Swapping residues in an antibody Fv against acyl carrier protein

The target is acyl carrier protein: MSDEIAAKVIKIVAEQLNVDEEEVRPDSSFVDDLGADSLDTVELVMALEEAFGIEIPDEDAEKIQTVQQAIDYIASKLD

The starting Fv, numbered sequentially along each chain, is: VH: QITLKESGPTLVKPTQTLTLTCTFSGFSSPDSSAEDSWIRQPPGKALEWLASIWYQSVKYYNPSLKSRLTVTKDTSKNQVVLTMTNMDPVDTATYYCARIGHRGLAYWGQGTLVTVSS VL: DIQMTQSPSSLSTSVGDRVTITCRASQDINNLLAWYQQKPGKAPKLLIYDATSLQSGVASRFSGSGSGTDFTFTISSLQPEDVATYFCQQNKTPDSTFGQGTKLEIK

Predicted starting complex, target first:
């Protein structure tokens, strides 16, 4: 389950931030490491919500700063 | 806290397939979210990264060796396994497994010397 | 593929001296660089990650600086136990390319 979530998150992050999937690592910060600006992060959150069929409240979205944090958050919401 | 230990053959003949196992032990249970790596070091030479695995399905390989390498992770056994096909004497090296910490390889096994000779 | 060029290849100096080792990346790696210490017959030990961050349990005489392509590792006052080979590693891409190493000896 977490394997499938991770693979899908990596793909979405790479597509939304226009980076190679190889650059998407567990500790990669969307802003500091992958070059996301504020619009990118909003669009990324929306893409994750749509892909996994979940809602991510703004207060939770603020805490999701790395790829691993996104995966962990989504995993917690899907079961 | 966590410890890593490499196991497998120390002598391999040319053309054979090498299989190395890294076993994790310590306080934390199986950690599928950790990124684990295999690195080798020929005697007296620089370290060379071989492969990394994150969870069980997210795998990265050294492009120059990709056709020869397979990495797998079994979180139920706390093991990461490297398979390297078609071994050659130039592949003689100490092989290490390692686990990422804060964006550096914070945890290393002791290493195992693998000699490839006829 | 990101190449890491480390200099010098070897260094011999005295206890108490300041030691400086440099790494240059073939392309911009931001701050995604680590420094390791390796003693003979032992696995590498992580000293510094993210170019400047000291790993837990590592002595404060070790430090790192730089970003982009040029990075420096410093031992402020060399101690006898610091005899080892030191090397850098880029962490921007999974291939995690390593520098060739600097062998540090005491005169």
């Amino acid at each position: 389950m977490s394997d499938e979530i991770a693979a899908k998150v990596i793909k979405i992050v790479a597509e939304q931030l226009n980076v190679d999937e190889e650059e998407v690592r567990p500790d990669s910060s969307f802003v500091d490491d992958l070059g996301a600006d504020s619009l990118d992060t909003v669009e990324l959150v929306m893409a994750l919500e749509e892909a996994f069929g979940i809602e991510i409240p703004d207060e939770d979205a603020e805490k999701i700063q790395t790829v691993q944090q996104a995966i962990d958050y989504i995993a917690s919401k899907l079961d | 806290q966590i410890t890593l230990k490499e196991s497998g053959p120390t002598l391999v003949k040319p053309t054979q397939t090498l299989t190395l196992t890294c076993t994790f032990s310590g306080f934390s249970s199986p950690d599928s979210s950790a990124e684990d790596s295999w690195i080798r070091q020929p005697p007296g030479k620089a370290l060379e990264w071989l492969a990394s695995i994150w969870y069980q399905s997210v795998k990265y390989y050294n492009p120059s060796l990709k056709s020869r390498l397979t990495v797998t992770k079994d979180t139920s056994k706390n093991q990461v396994v490297l398979t390297m096909t078609n071994m050659d004497p130039v592949d003689t090296a100490t092989y290490y497994c390692a686990r990422i910490g804060h964006r550096g390889l914070a945890y290393w096994g002791q290493g195992t010397l693998v000699t490839v000779s006829s | 593929d990101i190449q890491m060029t480390q200099s010098p290849s070897s260094l011999s100096t005295s206890v108490g001296d300041r030691v400086t080792i440099t790494c240059r990346a073939s392309q911009d790696i931001n701050n995604l660089l680590a420094w390791y210490q390796q003693k003979p017959g032992k696995a590498p030990k992580l000293l510094i990650y993210d170019a400047t961050s000291l790993q837990s349990g590592v002595a404060s005489r070790f430090s790192g600086s730089g970003s982009g392509t040029d990075f420096t590792f410093t031992i402020s006052s060399l101690q006898p136990e610091d005899v080892a080979t030191y090397f850098c590693q880029q962490n921007k891409t999974p291939d995690s390319t390593f520098g060739q190493g600097t062998k540090l000896e005491i005169k």

All structures and outcomes here come from computation, not from experiment.

For binding to the target, is tryptophan's replacement by valine at VH position 54 an upgrade or a downgrade?

Result: A predicted downgrade, so the starting design remains the reference, the best so far. In CDR-H2, VH Trp54 rests against target Ile10, Arg25, Pro26, Val67 and Ile71 and hydrogen bonds to Gln68. The variant has no reliable pose, probably because valine can neither span that surface nor make the bond.

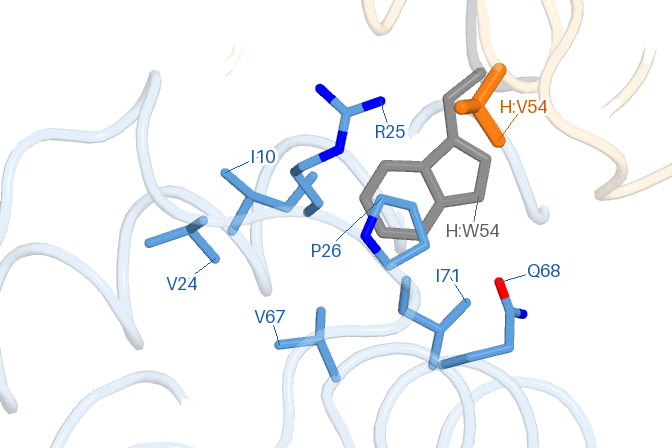
Valine (orange) in place of VH Trp54 (gray), with target residues including Ile10, Pro26, Gln68 and Ile71 in blue. The close-ups each come from a single predicted structure, whose polar contacts are dashed; the text goes by what most predictions agree on, which may be fewer bonds.

Does asparagine in place of VH Gln56 make this Fv a weaker binder?

Result: Yes, weaker in the prediction. VH Gln56, also in CDR-H2, hydrogen bonds to target Asp3 through its backbone. Asparagine has the same backbone atoms, yet the variant cannot be placed with confidence, so that contact alone does not explain the loss.

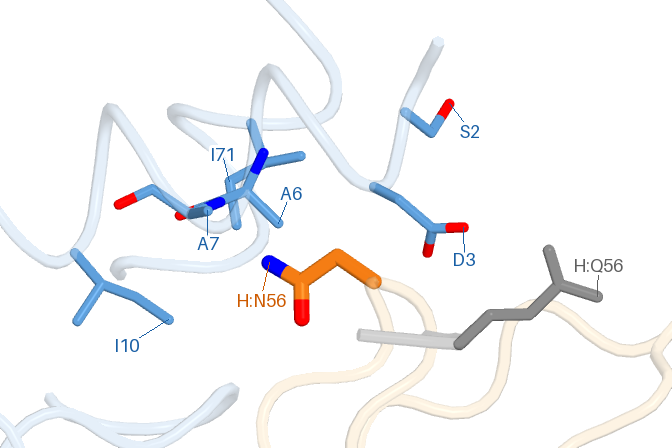
Asparagine in place of VH Gln56, laid onto the reference pose near target Asp3, Ala6 and Ala7.

If the reference acquires glutamine in place of VH Ser33, which way would binding move?

Result: Probably nowhere; predicted binding stays about flat, and the swap is not kept. VH Ser33, in CDR-H1, only grazes target Gln68. Glutamine brushes both Gln68 and Asp72 without gripping either, while VH Glu35 loses its packing against target Pro26.

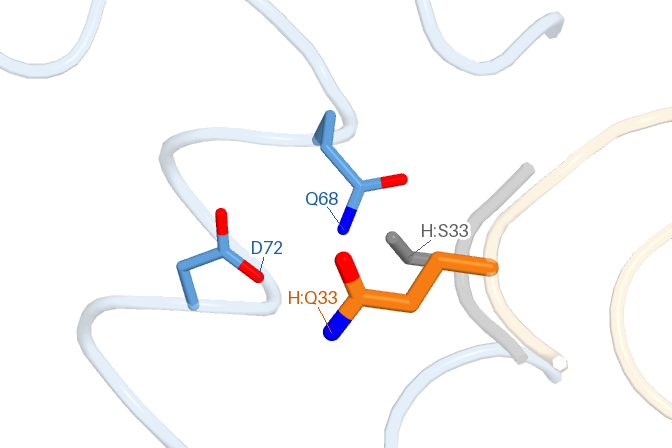
Glutamine in place of VH Ser33, beside target Gln68 and Asp72.

Suppose tyrosine goes in place of VL Pro94. What happens to binding?

Result: Predicted binding increases, and this variant becomes the reference. In CDR-L3, the proline lies against target Glu22 and Arg25. Tyrosine keeps that packing and adds a hydrogen bond between its backbone and that of Glu22, although VH Tyr60 loses its bond to the backbone of target Val24. Proline lacks a backbone NH, so the gain may owe as much to removing it as to adding an aromatic ring.

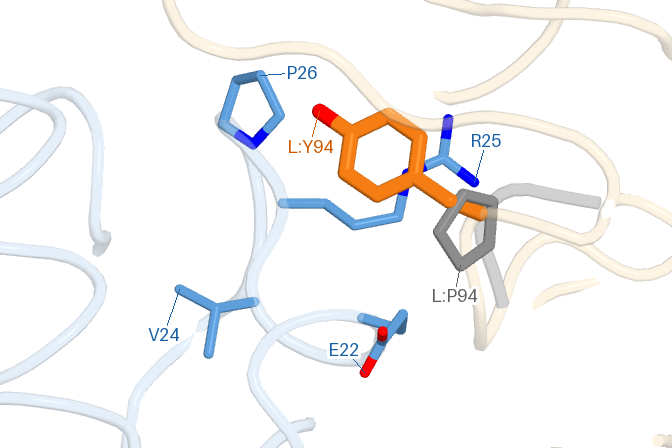
Tyrosine in place of VL Pro94, with target Glu22, Val24, Arg25 and Pro26.

Is the variant with leucine in place of VH Ser33 an upgrade or a downgrade?

Result: A downgrade in modelled binding. Serine makes only glancing contact with target Gln68, and with leucine no dependable pose emerges. A branched hydrocarbon may be a poor match for this polar edge of the site.

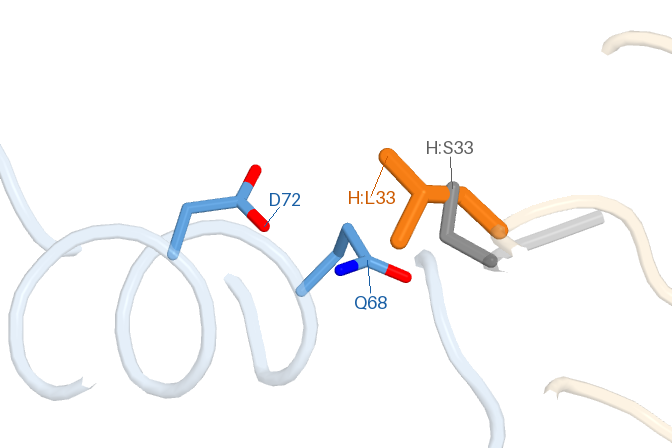
Leucine in place of VH Ser33, near target Gln68 and Asp72.

Does arginine in place of VH Ser57 weaken binding?

Result: Yes, it is predicted to be far weaker. VH Ser57, in CDR-H2, sits against Asp3 in the target's first helix. Arginine looks like a natural partner for an aspartate, but the variant finds no convincing pose. There may be too little room for it, whatever the appeal of its charge.

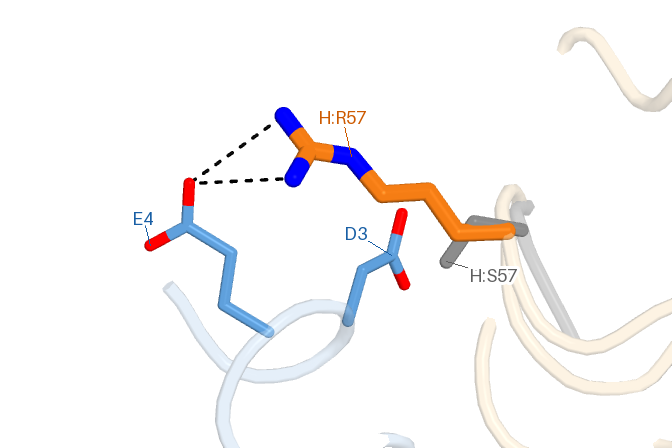
Arginine in place of VH Ser57, with target Asp3 and Glu4.

With glycine in place of VH Ser33, which direction would binding move?

Result: Downward, the prediction says. Glycine removes the side chain of a residue that just skims target Gln68, and the Fv's placement becomes uncertain. So faint a contact hardly explains the drop; extra flexibility in CDR-H1 is one possibility.

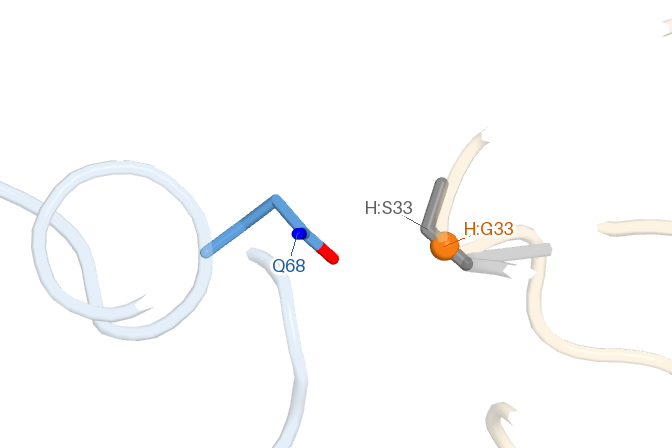
Glycine in place of VH Ser33, near target Gln68.

What happens to binding when tyrosine is introduced in place of VH Gly101?

Result: Computed binding decreases. The glycine, in CDR-H3, is only just within reach of target Asp27. Tyrosine finds no consistent contact with the target, and VL Thr93 loses its backbone hydrogen bond to target Arg25. The added bulk seems to unsettle the interface while offering nothing in return.

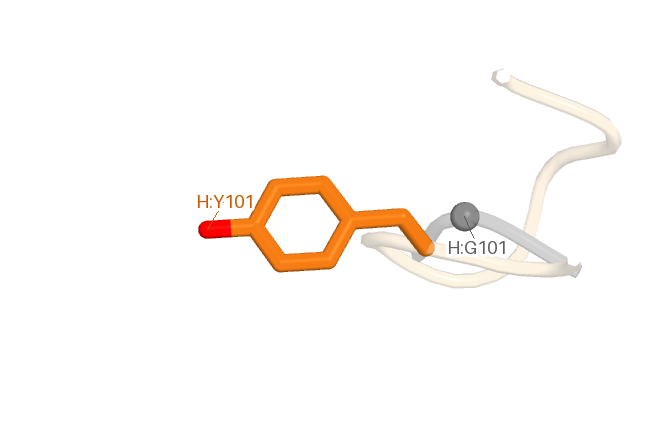
Tyrosine in place of VH Gly101, with no target residue close enough to be drawn.

For binding, is phenylalanine in place of VH Tyr55 an upgrade or a downgrade?

Result: A large predicted downgrade. This CDR-H2 tyrosine lies across target Ser2, Asp3, Ala6 and Ile71 and hydrogen bonds to Gln68. Phenylalanine keeps the ring and drops only the hydroxyl, yet no trustworthy pose remains. That points to the hydroxyl, and probably its bond to Gln68, as important for seating the loop.

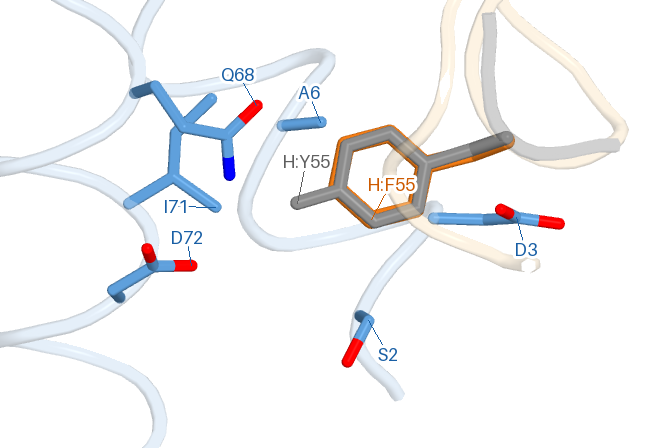
Phenylalanine in place of VH Tyr55, with target Ser2, Asp3, Ala6, Gln68 and Ile71.

Does methionine in place of VH Trp54 make the Fv a weaker binder?

Result: Yes, much weaker as modelled. Tryptophan covers the largely hydrophobic patch around target Ile10, Pro26 and Ile71 and bonds to Gln68, whereas the methionine variant cannot be positioned reliably. Since valine also loses ground, hydrophobicity alone appears insufficient. The patch seems to call for the broad, flat indole and its hydrogen bond.

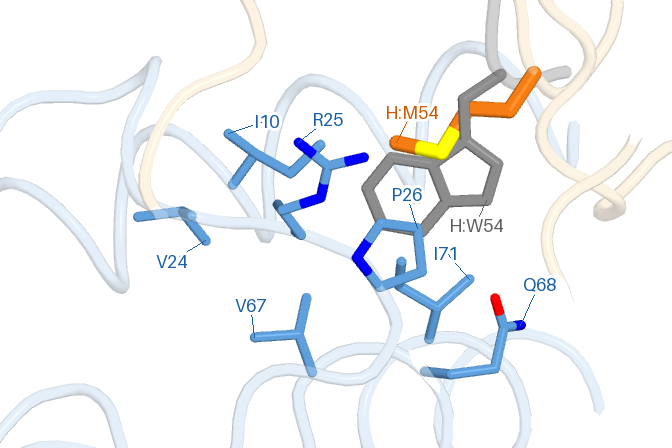
Methionine in place of VH Trp54, with target Ile10, Pro26, Val67, Gln68 and Ile71.

If the reference takes isoleucine in place of VH Val58, where would binding go?

Result: Upward, by prediction, and the swap joins VL Tyr94 in the new reference. In CDR-H2, valine touches target Ile10; isoleucine, one carbon larger, also reaches Ala6, a helical turn away. VH Ser57 gains a hydrogen bond to target Asp3, while packing is lost between VH Trp54 and target Val67 and between VL Leu32 and target Asp33. A closer fit along the helix plausibly outweighs those losses.

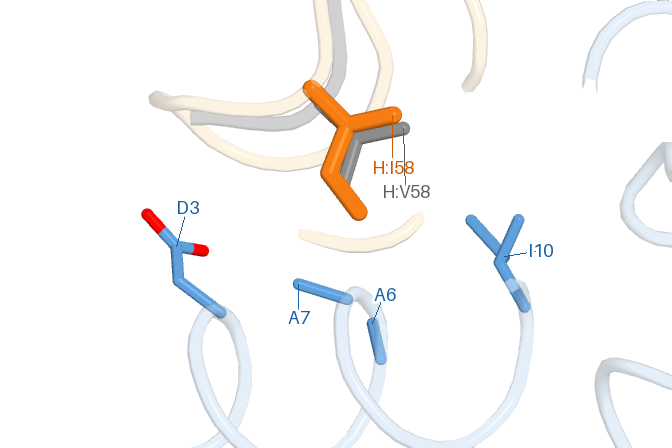
Isoleucine in place of VH Val58, with target Asp3, Ala6, Ala7 and Ile10.

Suppose asparagine goes in place of VH Ser57. What happens to binding?

Result: Predicted binding decreases sharply. In the reference, serine nestles against target Asp3 and hydrogen bonds to it through both backbone and side chain. Asparagine can form hydrogen bonds too, but the variant has no well-defined pose, suggesting that the size and geometry of the donor matter.

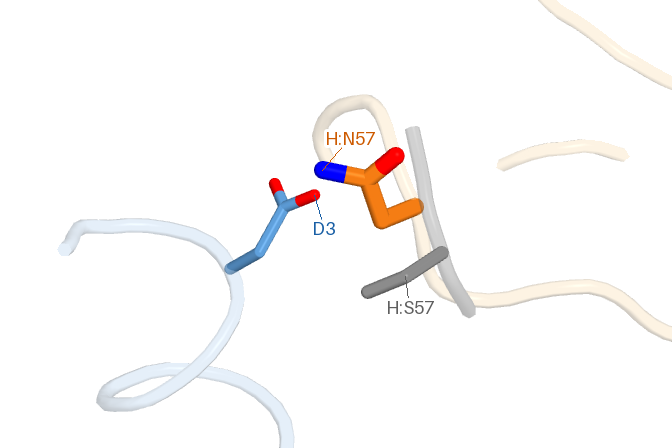
Asparagine in place of VH Ser57, laid onto the reference pose beside target Asp3.

Is proline in place of VH Ser57 an upgrade or a downgrade?

Result: A steep downgrade in computed binding. Proline has neither the backbone NH nor the hydroxyl that serine can offer target Asp3, and it may also distort the loop. Either could account for the lack of a credible pose.

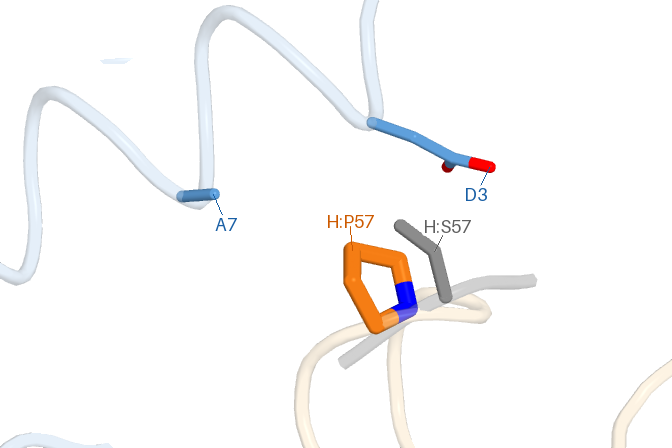
Proline in place of VH Ser57, with target Asp3 and Ala7.

Does lysine in place of VL Thr93 make this a weaker binder?

Result: No, it is predicted to be a stronger one, and the swap is carried into the reference. Before the swap, this CDR-L3 threonine has only light contact with target Glu22, Glu23 and Arg25. Lysine forms a salt bridge with target Asp20, lies against Glu23 and makes a backbone hydrogen bond to Arg25. A long, positively charged side chain seems well suited to this acidic stretch.

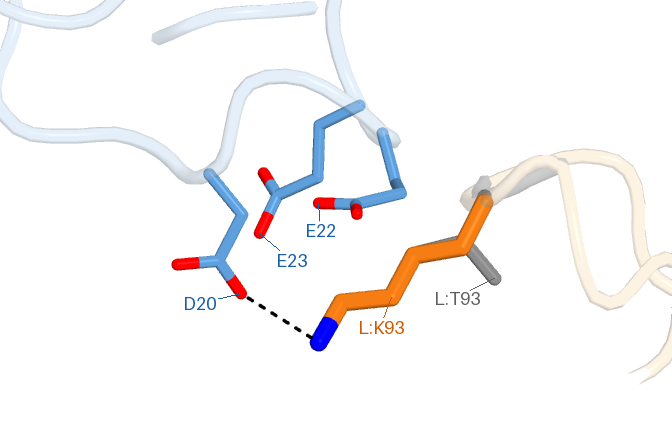
Lysine in place of VL Thr93, with target Asp20, Glu22 and Glu23.

If the reference, now carrying VL Lys93, acquires asparagine in place of VH Ser57, which way would binding move?

Result: Far downward in the prediction. This time there is a pose to inspect. Asparagine touches target Asp3, but serine's backbone and side-chain hydrogen bonds to it are gone. VH Tyr55 also loses its packing against target Ile71, while VH Arg103 gains packing against target Asp27. Merely touching Asp3 appears to be no substitute for bonding to it.

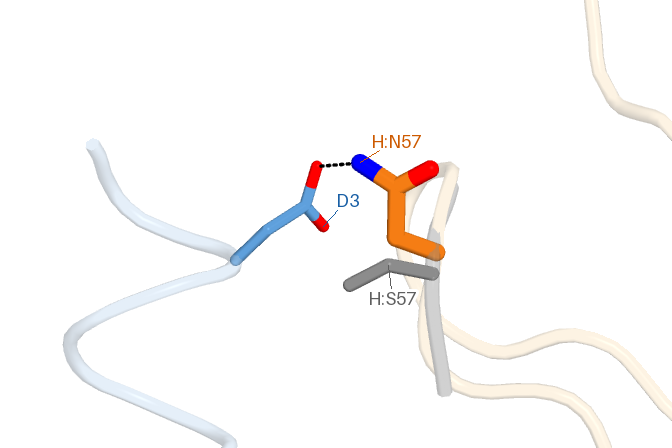
Asparagine in place of VH Ser57, next to target Asp3.

What happens to binding with tyrosine in place of VH Ser33?

Result: Modelled binding decreases, and the reference stands. Despite its size, tyrosine only skirts target Gln68, just as serine does. The contacts do not explain the decline.

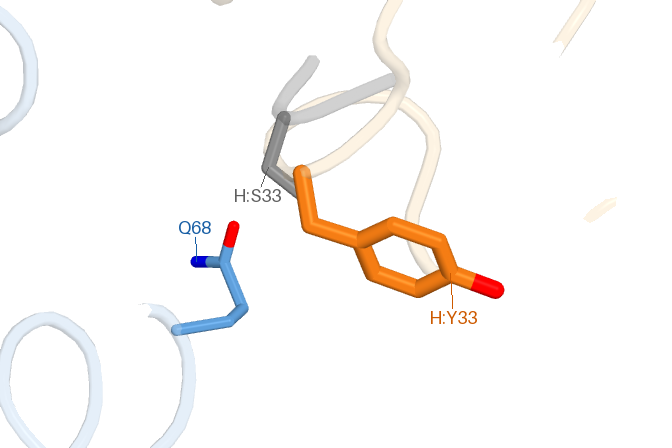
Tyrosine in place of VH Ser33, near target Gln68.

The best design overall combines VH Ile58, VL Lys93 and VL Tyr94: VH: QITLKESGPTLVKPTQTLTLTCTFSGFSSPDSSAEDSWIRQPPGKALEWLASIWYQSIKYYNPSLKSRLTVTKDTSKNQVVLTMTNMDPVDTATYYCARIGHRGLAYWGQGTLVTVSS VL: DIQMTQSPSSLSTSVGDRVTITCRASQDINNLLAWYQQKPGKAPKLLIYDATSLQSGVASRFSGSGSGTDFTFTISSLQPEDVATYFCQQNKKYDSTFGQGTKLEIK

It is predicted to bind far better than the starting design, though confidence in its modelled interface is only moderate.

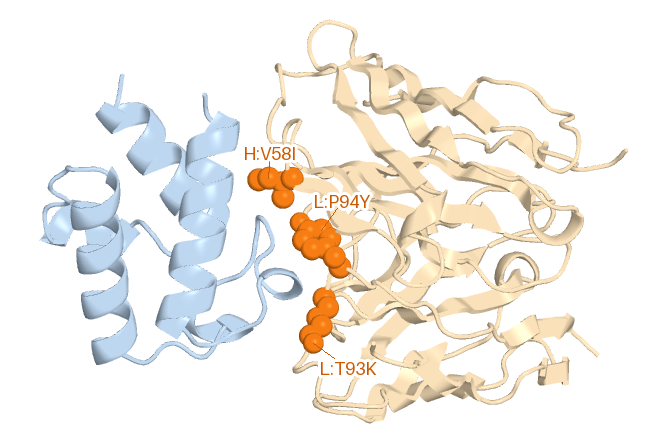
The whole final complex, with the target pale blue, the Fv pale orange and the side chains that differ from the start as orange spheres.

What does this target want from a binder? On its helical face, the predictions favor a closely fitted CDR-H2. That means tryptophan at VH 54 and tyrosine at VH 55, which cover hydrophobic surface while hydrogen bonding to target Gln68, and isoleucine at VH 58 to reach target Ala6 and Ile10. Between them, the backbone of VH Gln56 and the small, hydroxyl-bearing VH Ser57 hold target Asp3.

On the neighboring charged surface, the predictions favor complementary charges and backbone hydrogen bonds. VL Lys93 pairs with target Asp20, and VL Tyr94 bonds to the backbone of target Glu22. The final model also has salt bridges from VL Lys92 to target Glu23, VH Arg103 to target Asp33 and VH Glu35 to target Arg25, though no variant tests these.

The predictions argue against trading VH Trp54 for a smaller hydrophobic residue, removing the hydroxyl of VH Tyr55, shortening VH Gln56, or putting a bulky ring at VH Gly101. Arginine, asparagine and proline are all very costly at VH 57, and nothing tried at the peripheral VH Ser33 beats serine. Added positive charge is favored at VL 93, where it reaches the acidic stretch, but not at VH 57, where a close fit seems to matter more.